Scientist: The target is a polymerase beta nucleotidyltransferase domain-containing protein from Bacillota, and the binder is an antibody Fv.

Target: MLNIEKIQKEVAPIAQKYGIPRVYLFGSYARGEEKTDSDIDLKVDIQGTKIGLFELSGLRLDLKNRLGVSVDVVTEGGLYENVKNEISKDQVLIYEHKK

Starting design: VH: QVQLVESGGGVVKPGGSLRVSCVVSGFTFTLYRMHWVRQAPGKGLEWVSSINANGGYTNYAESVKGRFTISRDNAKNSLYLQMNSLRAEDTAVYYCARTPYGSFQDDDEIPWGQGTLVTVSS VL: QAVVTQPPSVSGAPGQRVIISCTGSGSNMGAKDYVHWYQQLPGTAPKLLIYGNNQRPSGVPDRFSGSKSGTSASLAITGLQAEDEADYYCQSTNDKDQLVFGGGTKLTVL

Co-folded model of the target and the binder:
Amino acid sequence: MLNIEKIQKEVAPIAQKYGIPRVYLFGSYARGEEKTDSDIDLKVDIQGTKIGLFELSGLRLDLKNRLGVSVDVVTEGGLYENVKNEISKDQVLIYEHKK
Amino acid sequence: QVQLVESGGGVVKPGGSLRVSCVVSGFTFTLYRMHWVRQAPGKGLEWVSSINANGGYTNYAESVKGRFTISRDNAKNSLYLQMNSLRAEDTAVYYCARTPYGSFQDDDEIPWGQGTLVTVSS
Amino acid sequence: QAVVTQPPSVSGAPGQRVIISCTGSGSNMGAKDYVHWYQQLPGTAPKLLIYGNNQRPSGVPDRFSGSKSGTSASLAITGLQAEDEADYYCQSTNDKDQLVFGGGTKLTVL
């Protein structure tokens, strides 16, 4: 059964594995409006890191394997400003690396 | 055990101000948007305000816009409603609430608190 | 004037089936929006009864059921009991991320 707490629980070890410093949930799962065919929408903050397509693909695939739901991953820097503004309304911080 | 506990209600004169609070336990507060819902004596439920998980996006019913401010302190698991320029029609029990998630979650029951009564009276 | 409409009252005899309707208007309770139902017993806080149109939380008897088609939702109560006498509210959202409640239905058990 998926909810935000389960998504957070499964994201944490995978984000740590790939060295991803911050992960946000947004979209229908963050709003509680998900349907059976909804993707999990994640935004990652990788600014100032060496994280590339390998790590992002690894996050996406590892989460799909654990959760059984398709996962979309976007980066903060890859978004147009109007898209950032819409995401900010529903986004939820679900992982942040602690120093 | 999920708990939402409202406090800070009382009697205030028209034009006055009051702040009500809600302390949350039993779920990860920082993950959820939260709401204030009120119920005037003998009346139905009325949505008042909402705030997203990080506090960066707020929304208000038209009847309270410009007078009420919702806020949260995620470190204290607390939700707040600052009510200014109070009117007689703001008299109600104020509940803090988390709305349930929709489609396929077999979620635990999210109880409402008992509310806190705000009375605006001369 | 609620933008989500419920009948003000319904009644039934013990053992009967009653249905409480909930109908949206405009962008309120659209086809894609979920509907939740709350039971409020006299002198108590509302209690979640149905979520996500038709899901029952733990502890809610299976004689309570919900459904939604388009902009209309229904709460059905079968095997009506005296303890079911309460106010019932549907709740959904609109396209401005605002919660909307129906005006409430008082159920009387005869």
């Amino acid at each position: 059964m998926l909810n935000i707490e389960k998504i957070q629980k499964e994201v944490a070890p995978i984000a740590q594995k790939y060295g991803i410093p911050r992960v946000y949930l947004f979209g229908s799962y963050a709003r509680g409006e998900e349907k059976t065919d909804s993707d999990i929408d994640l935004k990652v903050d990788i600014q100032g890191t060496k994280i590339g397509l390998f790590e992002l693909s690894g996050l996406r695939l590892d989460l799909k394997n654990r959760l059984g739901v398709s996962v979309d991953v976007v980066t903060e820097g890859g978004l147009y400003e109007n898209v950032k503004n819409e995401i900010s309304k529903d986004q939820v911080l679900i992982y942040e690396h602690k120093k | 055990q999920v708990q939402l506990v409202e406090s800070g209600g009382g009697v205030v004169k028209p034009g006055g101000s009051l702040r009500v609070s809600c302390v949350v336990s039993g779920f990860t507060f920082t993950l959820y948007r939260m709401h204030w819902v009120r119920q005037a004596p003998g009346k139905g439920l009325e949505w008042v305000s909402s705030i997203n998980a990080n506090g960066g996006y707020t929304n208000y019913a038209e009847s309270v816009k410009g007078r009420f401010t919702i806020s949260r302190d995620n470190a204290k698991n607390s939700l707040y409603l600052q009510m200014n320029s109070l009117r007689a029609e703001d008299t109600a029990v104020y509940y803090c609430a988390r709305t349930p998630y929709g489609s396929f979650q077999d979620d635990d029951e999210i109880p409402w608190g008992q509310g806190t009564l705000v009375t605006v009276s001369s | 004037q609620a933008v989500v409409t419920q009948p003000p009252s319904v009644s039934g005899a013990p053992g009967q089936r009653v249905i409480i309707s909930c109908t949206g208007s405009g962008s309120n309770m659209g086809a894609k929006d979920y509907v939740h139902w709350y039971q409020q017993l006299p002198g108590t806080a509302p209690k979640l009864l149905i979520y996500g149109n038709n899901q029952r939380p733990s502890g809610v008897p299976d004689r309570f059921s919900g459904s939604k088609s388009g902009t209309s939702a229904s709460l059905a109560i079968t095997g009506l009991q005296a303890e079911d006498e309460a106010d019932y509210y549907c709740q959904s959202t609109n396209d401005k991320d605002q919660l909307v409640f129906g005006g409430g239905t008082k159920l009387t058990v005869l």

How does it sit?

Colleague: All structures and outcomes here are computed, not measured, with each mutation's effect inferred from how a structure prediction rates the interface. Numbering is sequential along each chain, and only binder residues carry HC (heavy chain) or LC (light chain).

CDR-H1 lies against the target helix bearing I4, E5 and Q8, while CDR-H2 meets S88, K89 and V92. CDR-H3 and CDR-L1 share the target loop from G32 to K35.

Scientist: What does HC Y101→H do? That CDR-H3 tyrosine rests on the target's I4, R31 and G32.

Colleague: It is predicted to be advantageous, and this variant becomes the parent. Histidine keeps I4 and G32 and hydrogen-bonds to E34, while HC Y32 gains contact with I4. The smaller polar ring may fit better beside the acidic loop.

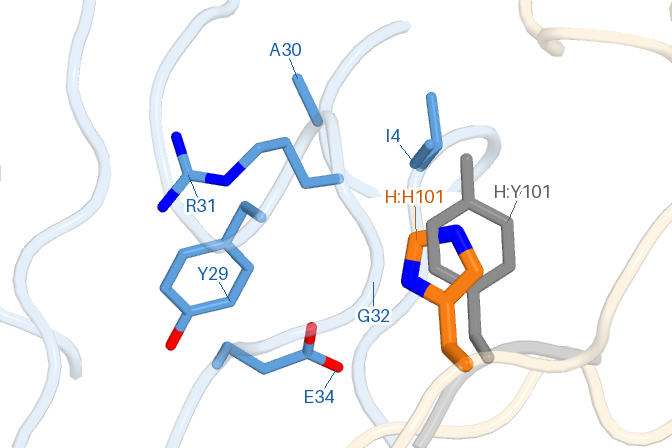
HC Y101→H near target I4, G32 and E34, with the old side chain gray, the new one orange and target residues blue. These views use one predicted model apiece and draw its polar contacts as dashes; the text follows the consensus of the predictions, so the two can differ.

Scientist: HC Y32 lies against I4 and E5 and hydrogen-bonds to E5. What about HC Y32→M?

Colleague: A large predicted loss, with no reliable pose. Methionine lacks both the flat ring and the hydroxyl, and the helix probably favors that combination.

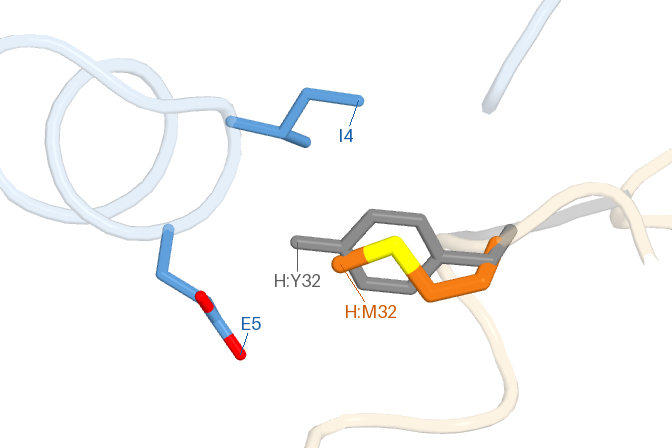
HC Y32→M beside target I4 and E5.

Scientist: Take HC Y57→V with LC Y34→T. The first tyrosine leans on K89; the second touches E33 and K35 and hydrogen-bonds to E34's backbone.

Colleague: The pair is computed to be strongly unfavorable, and the antibody has no dependable placement. Short, branched side chains probably cannot span either gap, though neither mutation can be blamed alone.

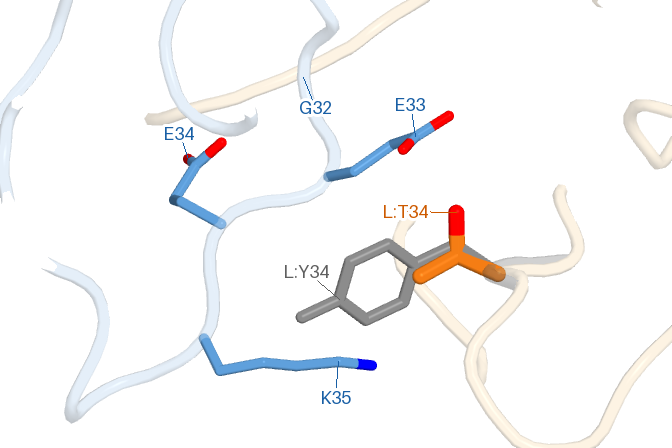
LC Y34→T near target E33, E34 and K35, with the variant overlaid on the parent's pose.

Scientist: And HC H101→E, replacing the histidine that contacts I4, G32 and E34?

Colleague: That is predicted to diminish binding sharply, leaving the pose uncertain. Glutamate would remove the ring and bring a negative charge near the target's E34, a likely repulsion.

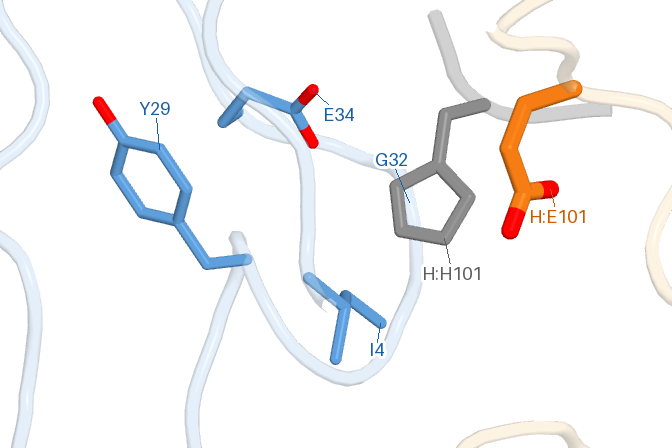
HC H101→E near target I4, G32 and E34, superimposed on the parent's pose.

Scientist: HC F104, also in CDR-H3, rests against the target's E34. How does HC F104→T fare?

Colleague: It is predicted to be severely damaging, and no convincing complex emerges. The phenyl ring may fill space or brace the CDR in a way threonine cannot.

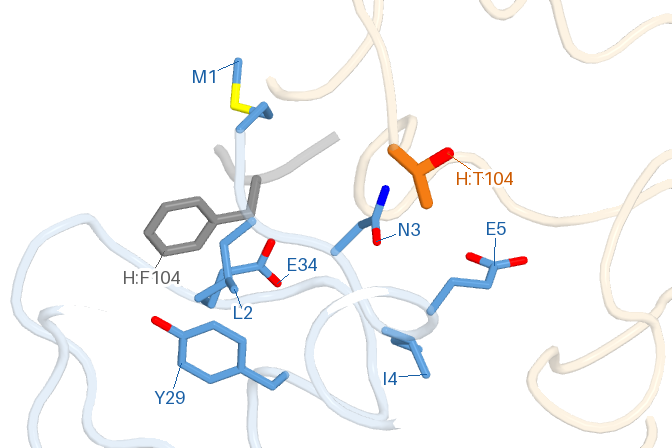
HC F104→T near target N3, Y29 and E34, placed on the parent's pose.

Scientist: What about HC T30→F with LC Y34→N? The threonine only grazes V92, and the tyrosine holds the E33 to K35 stretch.

Colleague: Together they give a predicted loss. Phenylalanine merely brushes V92 and L93, although HC T28 gains contact with E5. Asparagine skims the target loop without the tyrosine's hydrogen bond. That weakened grip is a plausible cause, but the effects aren't separated.

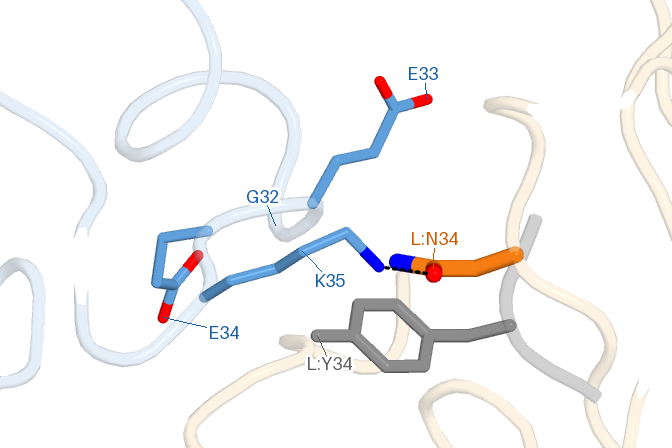
LC Y34→N beside target G32, E33, E34 and K35.

Scientist: Suppose HC Y57→E comes alone, at the position lying against K89.

Colleague: The predicted loss is large, with no trustworthy pose. Glutamate could in principle pair with lysine, but this site seems to prefer a ring along the lysine's hydrocarbon stem.

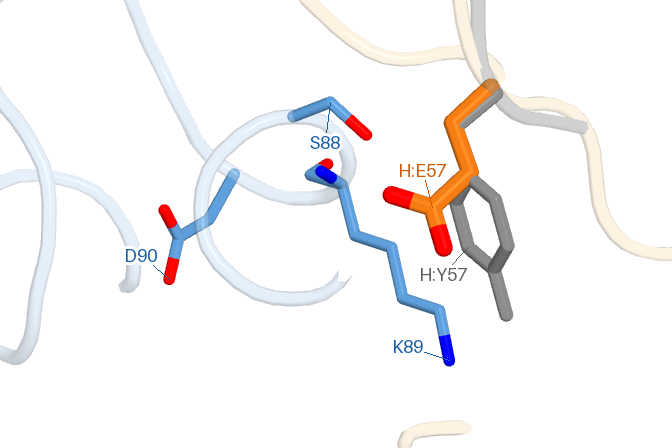
HC Y57→E near target S88, K89 and D90, overlaid on the parent's pose.

Scientist: HC L31 nestles among I4, E5, Q8 and V92. What happens with HC L31→I?

Colleague: It is computed to be unfavorable. Isoleucine keeps only I4, and the antibody shifts. HC R33 and HC N54 find new backbone partners, but HC N52 loses S88 and HC A53 loses V92. Branching nearer the backbone apparently gives the wrong shape.

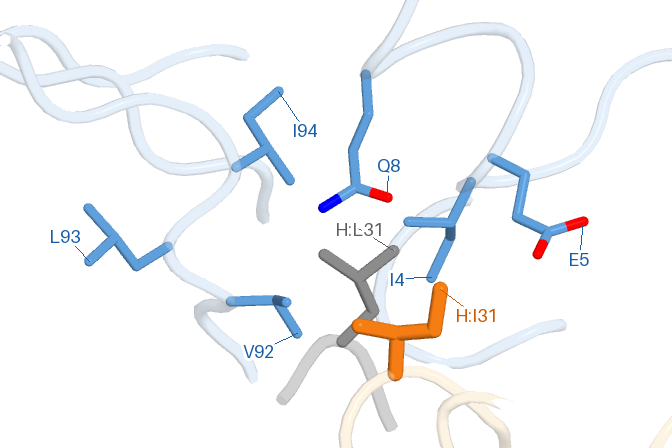
HC L31→I among target I4, E5, Q8 and V92.

Scientist: And HC F104→R, exchanging the ring against E34 for a positive charge?

Colleague: Binding is predicted to diminish. Arginine forms a salt bridge with E34 and a hydrogen bond to Y29's backbone, but the pose moves, pulling HC H101 off I4 and G32 and HC Y32 off I4. The lost packing seems to outweigh the charge pair.

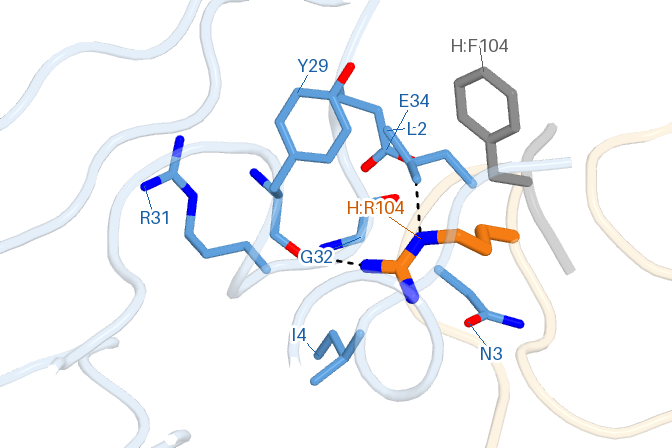
HC F104→R near target Y29 and E34, with the parent laid onto the variant's pose.

Scientist: Consider HC L31→G with HC A53→Y. Both original residues touch V92, and the leucine also covers the I4 helix.

Colleague: The combination is predicted to be highly damaging, with no well-defined pose. Glycine strips away hydrophobic contact and tyrosine may crowd V92; either could be responsible.

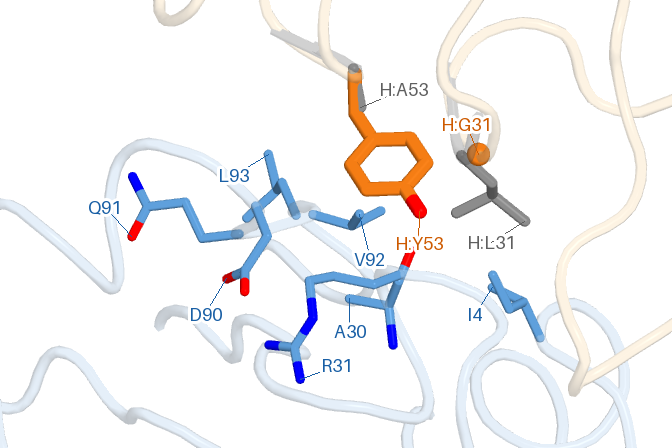
HC L31→G and HC A53→Y near target I4, Q91 and V92, superimposed on the parent's pose.

Scientist: What does LC Y34→E do, given that the tyrosine contacts the target's E33, E34 and K35?

Colleague: It brings a predicted loss. Glutamate makes a salt bridge with K35 but gives up the ring's packing and hydrogen bond. HC H101 switches its hydrogen bond from the target's E34 to G32's backbone, and HC Y32 loses packing against E5. A single charge pair probably cannot replace the tyrosine's broad contact.

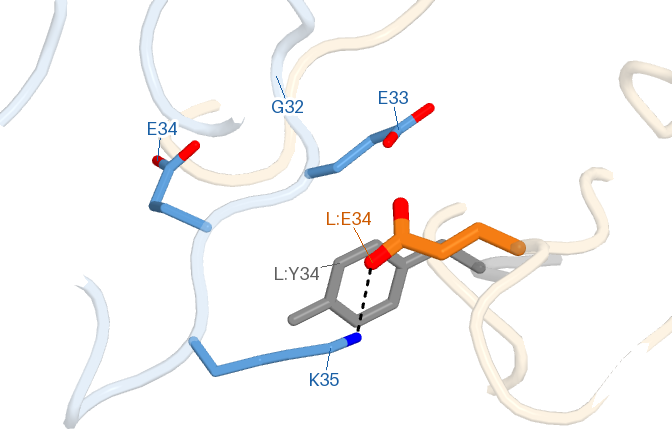
LC Y34→E beside target E33, E34 and K35.

Scientist: How about HC Y32→R, where the ring covers I4 and E5?

Colleague: This variant is computed to be unfavorable. Arginine pairs with E5, and HC T28 settles against that glutamate too, but the contact with I4 disappears. As with methionine, a flexible chain seems a poor substitute for the ring.

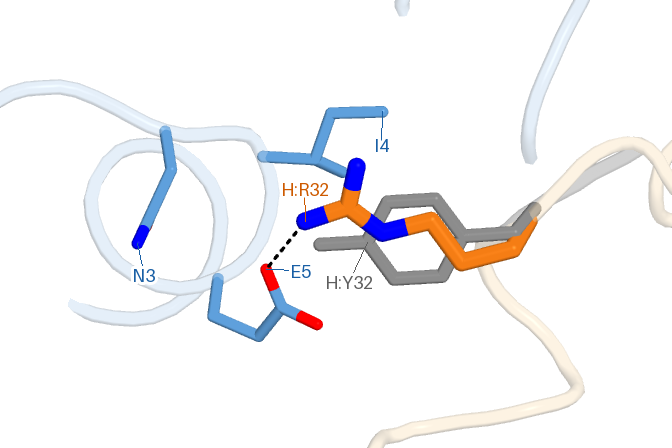
HC Y32→R near target N3, I4 and E5.

Scientist: Now HC H101→Y with HC S103→H. The histidine meets I4, G32 and E34, and the serine hydrogen-bonds to E34's backbone.

Colleague: They are predicted to diminish binding. HC H103 keeps the backbone bond and leans on E34, while HC Y101 touches R31 and G32 but not I4 or E34. The reversion undoes an earlier gain and may explain this, so the effect of HC S103→H remains unclear.

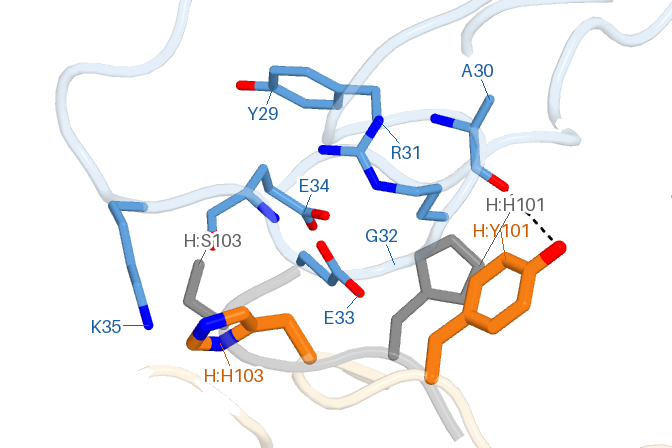
HC H101→Y and HC S103→H near target R31, G32 and E34.

Scientist: HC N54 in CDR-H2 has only a glancing contact with Q91. What about HC N54→D?

Colleague: A predicted gain, making this the parent. Aspartate still only grazes Q91, and HC H101 loses its hydrogen bond to E34, so that bond appears dispensable. The contacts don't explain the improvement.

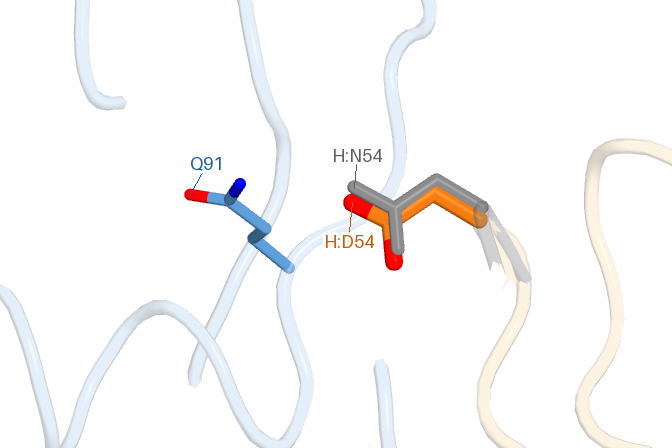
HC N54→D beside target Q91.

Scientist: And HC D54→P, at that same light contact with Q91?

Colleague: It is computed to be very unfavorable, even though proline sits more closely against Q91. Its restricted backbone and missing amide hydrogen may strain the CDR-H2 turn.

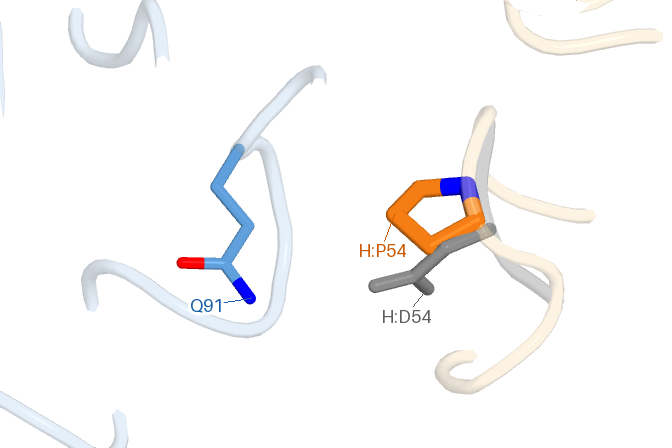
HC D54→P next to target Q91.

Scientist: HC G102 makes a backbone-to-backbone hydrogen bond with the target's G32. What does HC G102→V do?

Colleague: It is predicted to boost binding greatly and is carried forward. Valine preserves that bond and adds packing against E33 and E34. HC S103 now reaches N3 and L2's backbone, and HC H101 meets R31, though it and HC L31 let go of I4. Valine probably fills an empty space and steadies CDR-H3.

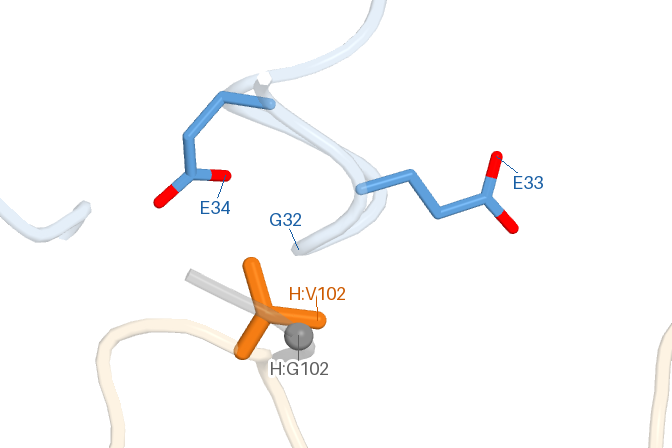
HC G102→V against target G32, E33 and E34.

Scientist: In this parent, HC S103 touches M1 and N3 and hydrogen-bonds to E34 and L2's backbone. What about HC S103→E?

Colleague: The result is a steep predicted loss. Glutamate contacts L2 and N3 but loses the serine's hydrogen bonds and puts its charge close to E34. Those costs likely outweigh the return of HC L31 and HC H101 to I4.

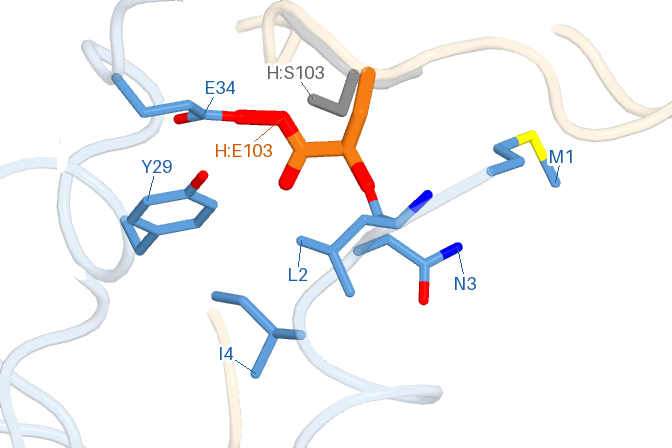
HC S103→E near target L2, N3 and E34.

Scientist: What about HC T99→K with HC P100→T? In CDR-H3, the threonine has no consistent target contact, and the proline just brushes G32.

Colleague: The pair is predicted to be advantageous and becomes the parent. Lysine forms a salt bridge with E33 and hydrogen-bonds to R31's backbone, while HC T100 still only brushes G32. HC L31 and HC H101 regain I4, HC R33 trades R31 for K89's backbone, and HC D108 no longer sits near the like-charged E5. The lysine is an appealing explanation, but neither mutation is isolated.

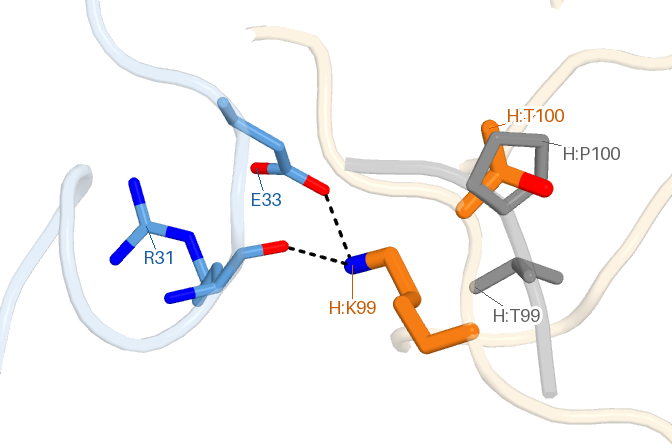
HC T99→K and HC P100→T near target R31 and E33.

Scientist: Which design comes out best overall?

Colleague: That last variant, carrying HC T99→K, P100→T, Y101→H, N54→D and G102→V. Its interface is confidently modelled, and it is a large predicted gain over the start.

Final design: VH: QVQLVESGGGVVKPGGSLRVSCVVSGFTFTLYRMHWVRQAPGKGLEWVSSINADGGYTNYAESVKGRFTISRDNAKNSLYLQMNSLRAEDTAVYYCARKTHVSFQDDDEIPWGQGTLVTVSS VL: QAVVTQPPSVSGAPGQRVIISCTGSGSNMGAKDYVHWYQQLPGTAPKLLIYGNNQRPSGVPDRFSGSKSGTSASLAITGLQAEDEADYYCQSTNDKDQLVFGGGTKLTVL

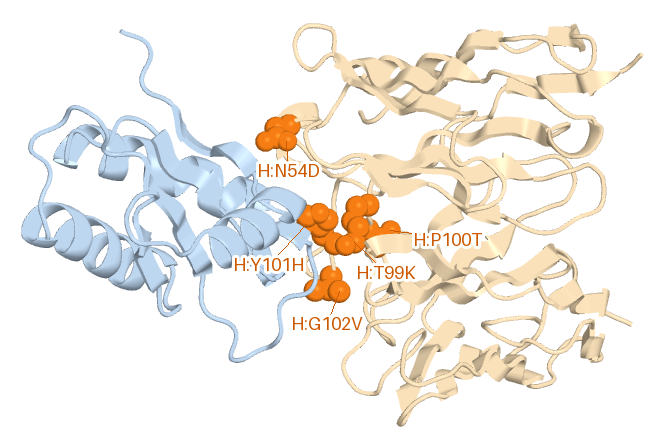
The final complex, with the target pale blue, the binder pale orange and side chains that differ from the start as orange spheres.

Scientist: So what does this target want from a binder?

Colleague: The predictions favor close packing supported by backbone hydrogen bonds. The target's I4 helix suits leucine at HC 31 and tyrosine at HC 32. Its K89 region suits tyrosine at HC 57 and aspartate at HC 54, with HC N52 bonding to the backbone and HC A53 against V92.

Along the target's G32 to K35 loop, they favor histidine at HC 101, valine at HC 102, a small hydrogen-bond donor at HC 103, phenylalanine at HC 104 and tyrosine at LC 34. Lysine at HC 99, alongside threonine at HC 100, complements E33.

They disfavor acidic side chains at HC 101 or 103 near the target's E34, proline at HC 54, and giving up a well-packed aromatic ring for a short side chain or a salt bridge.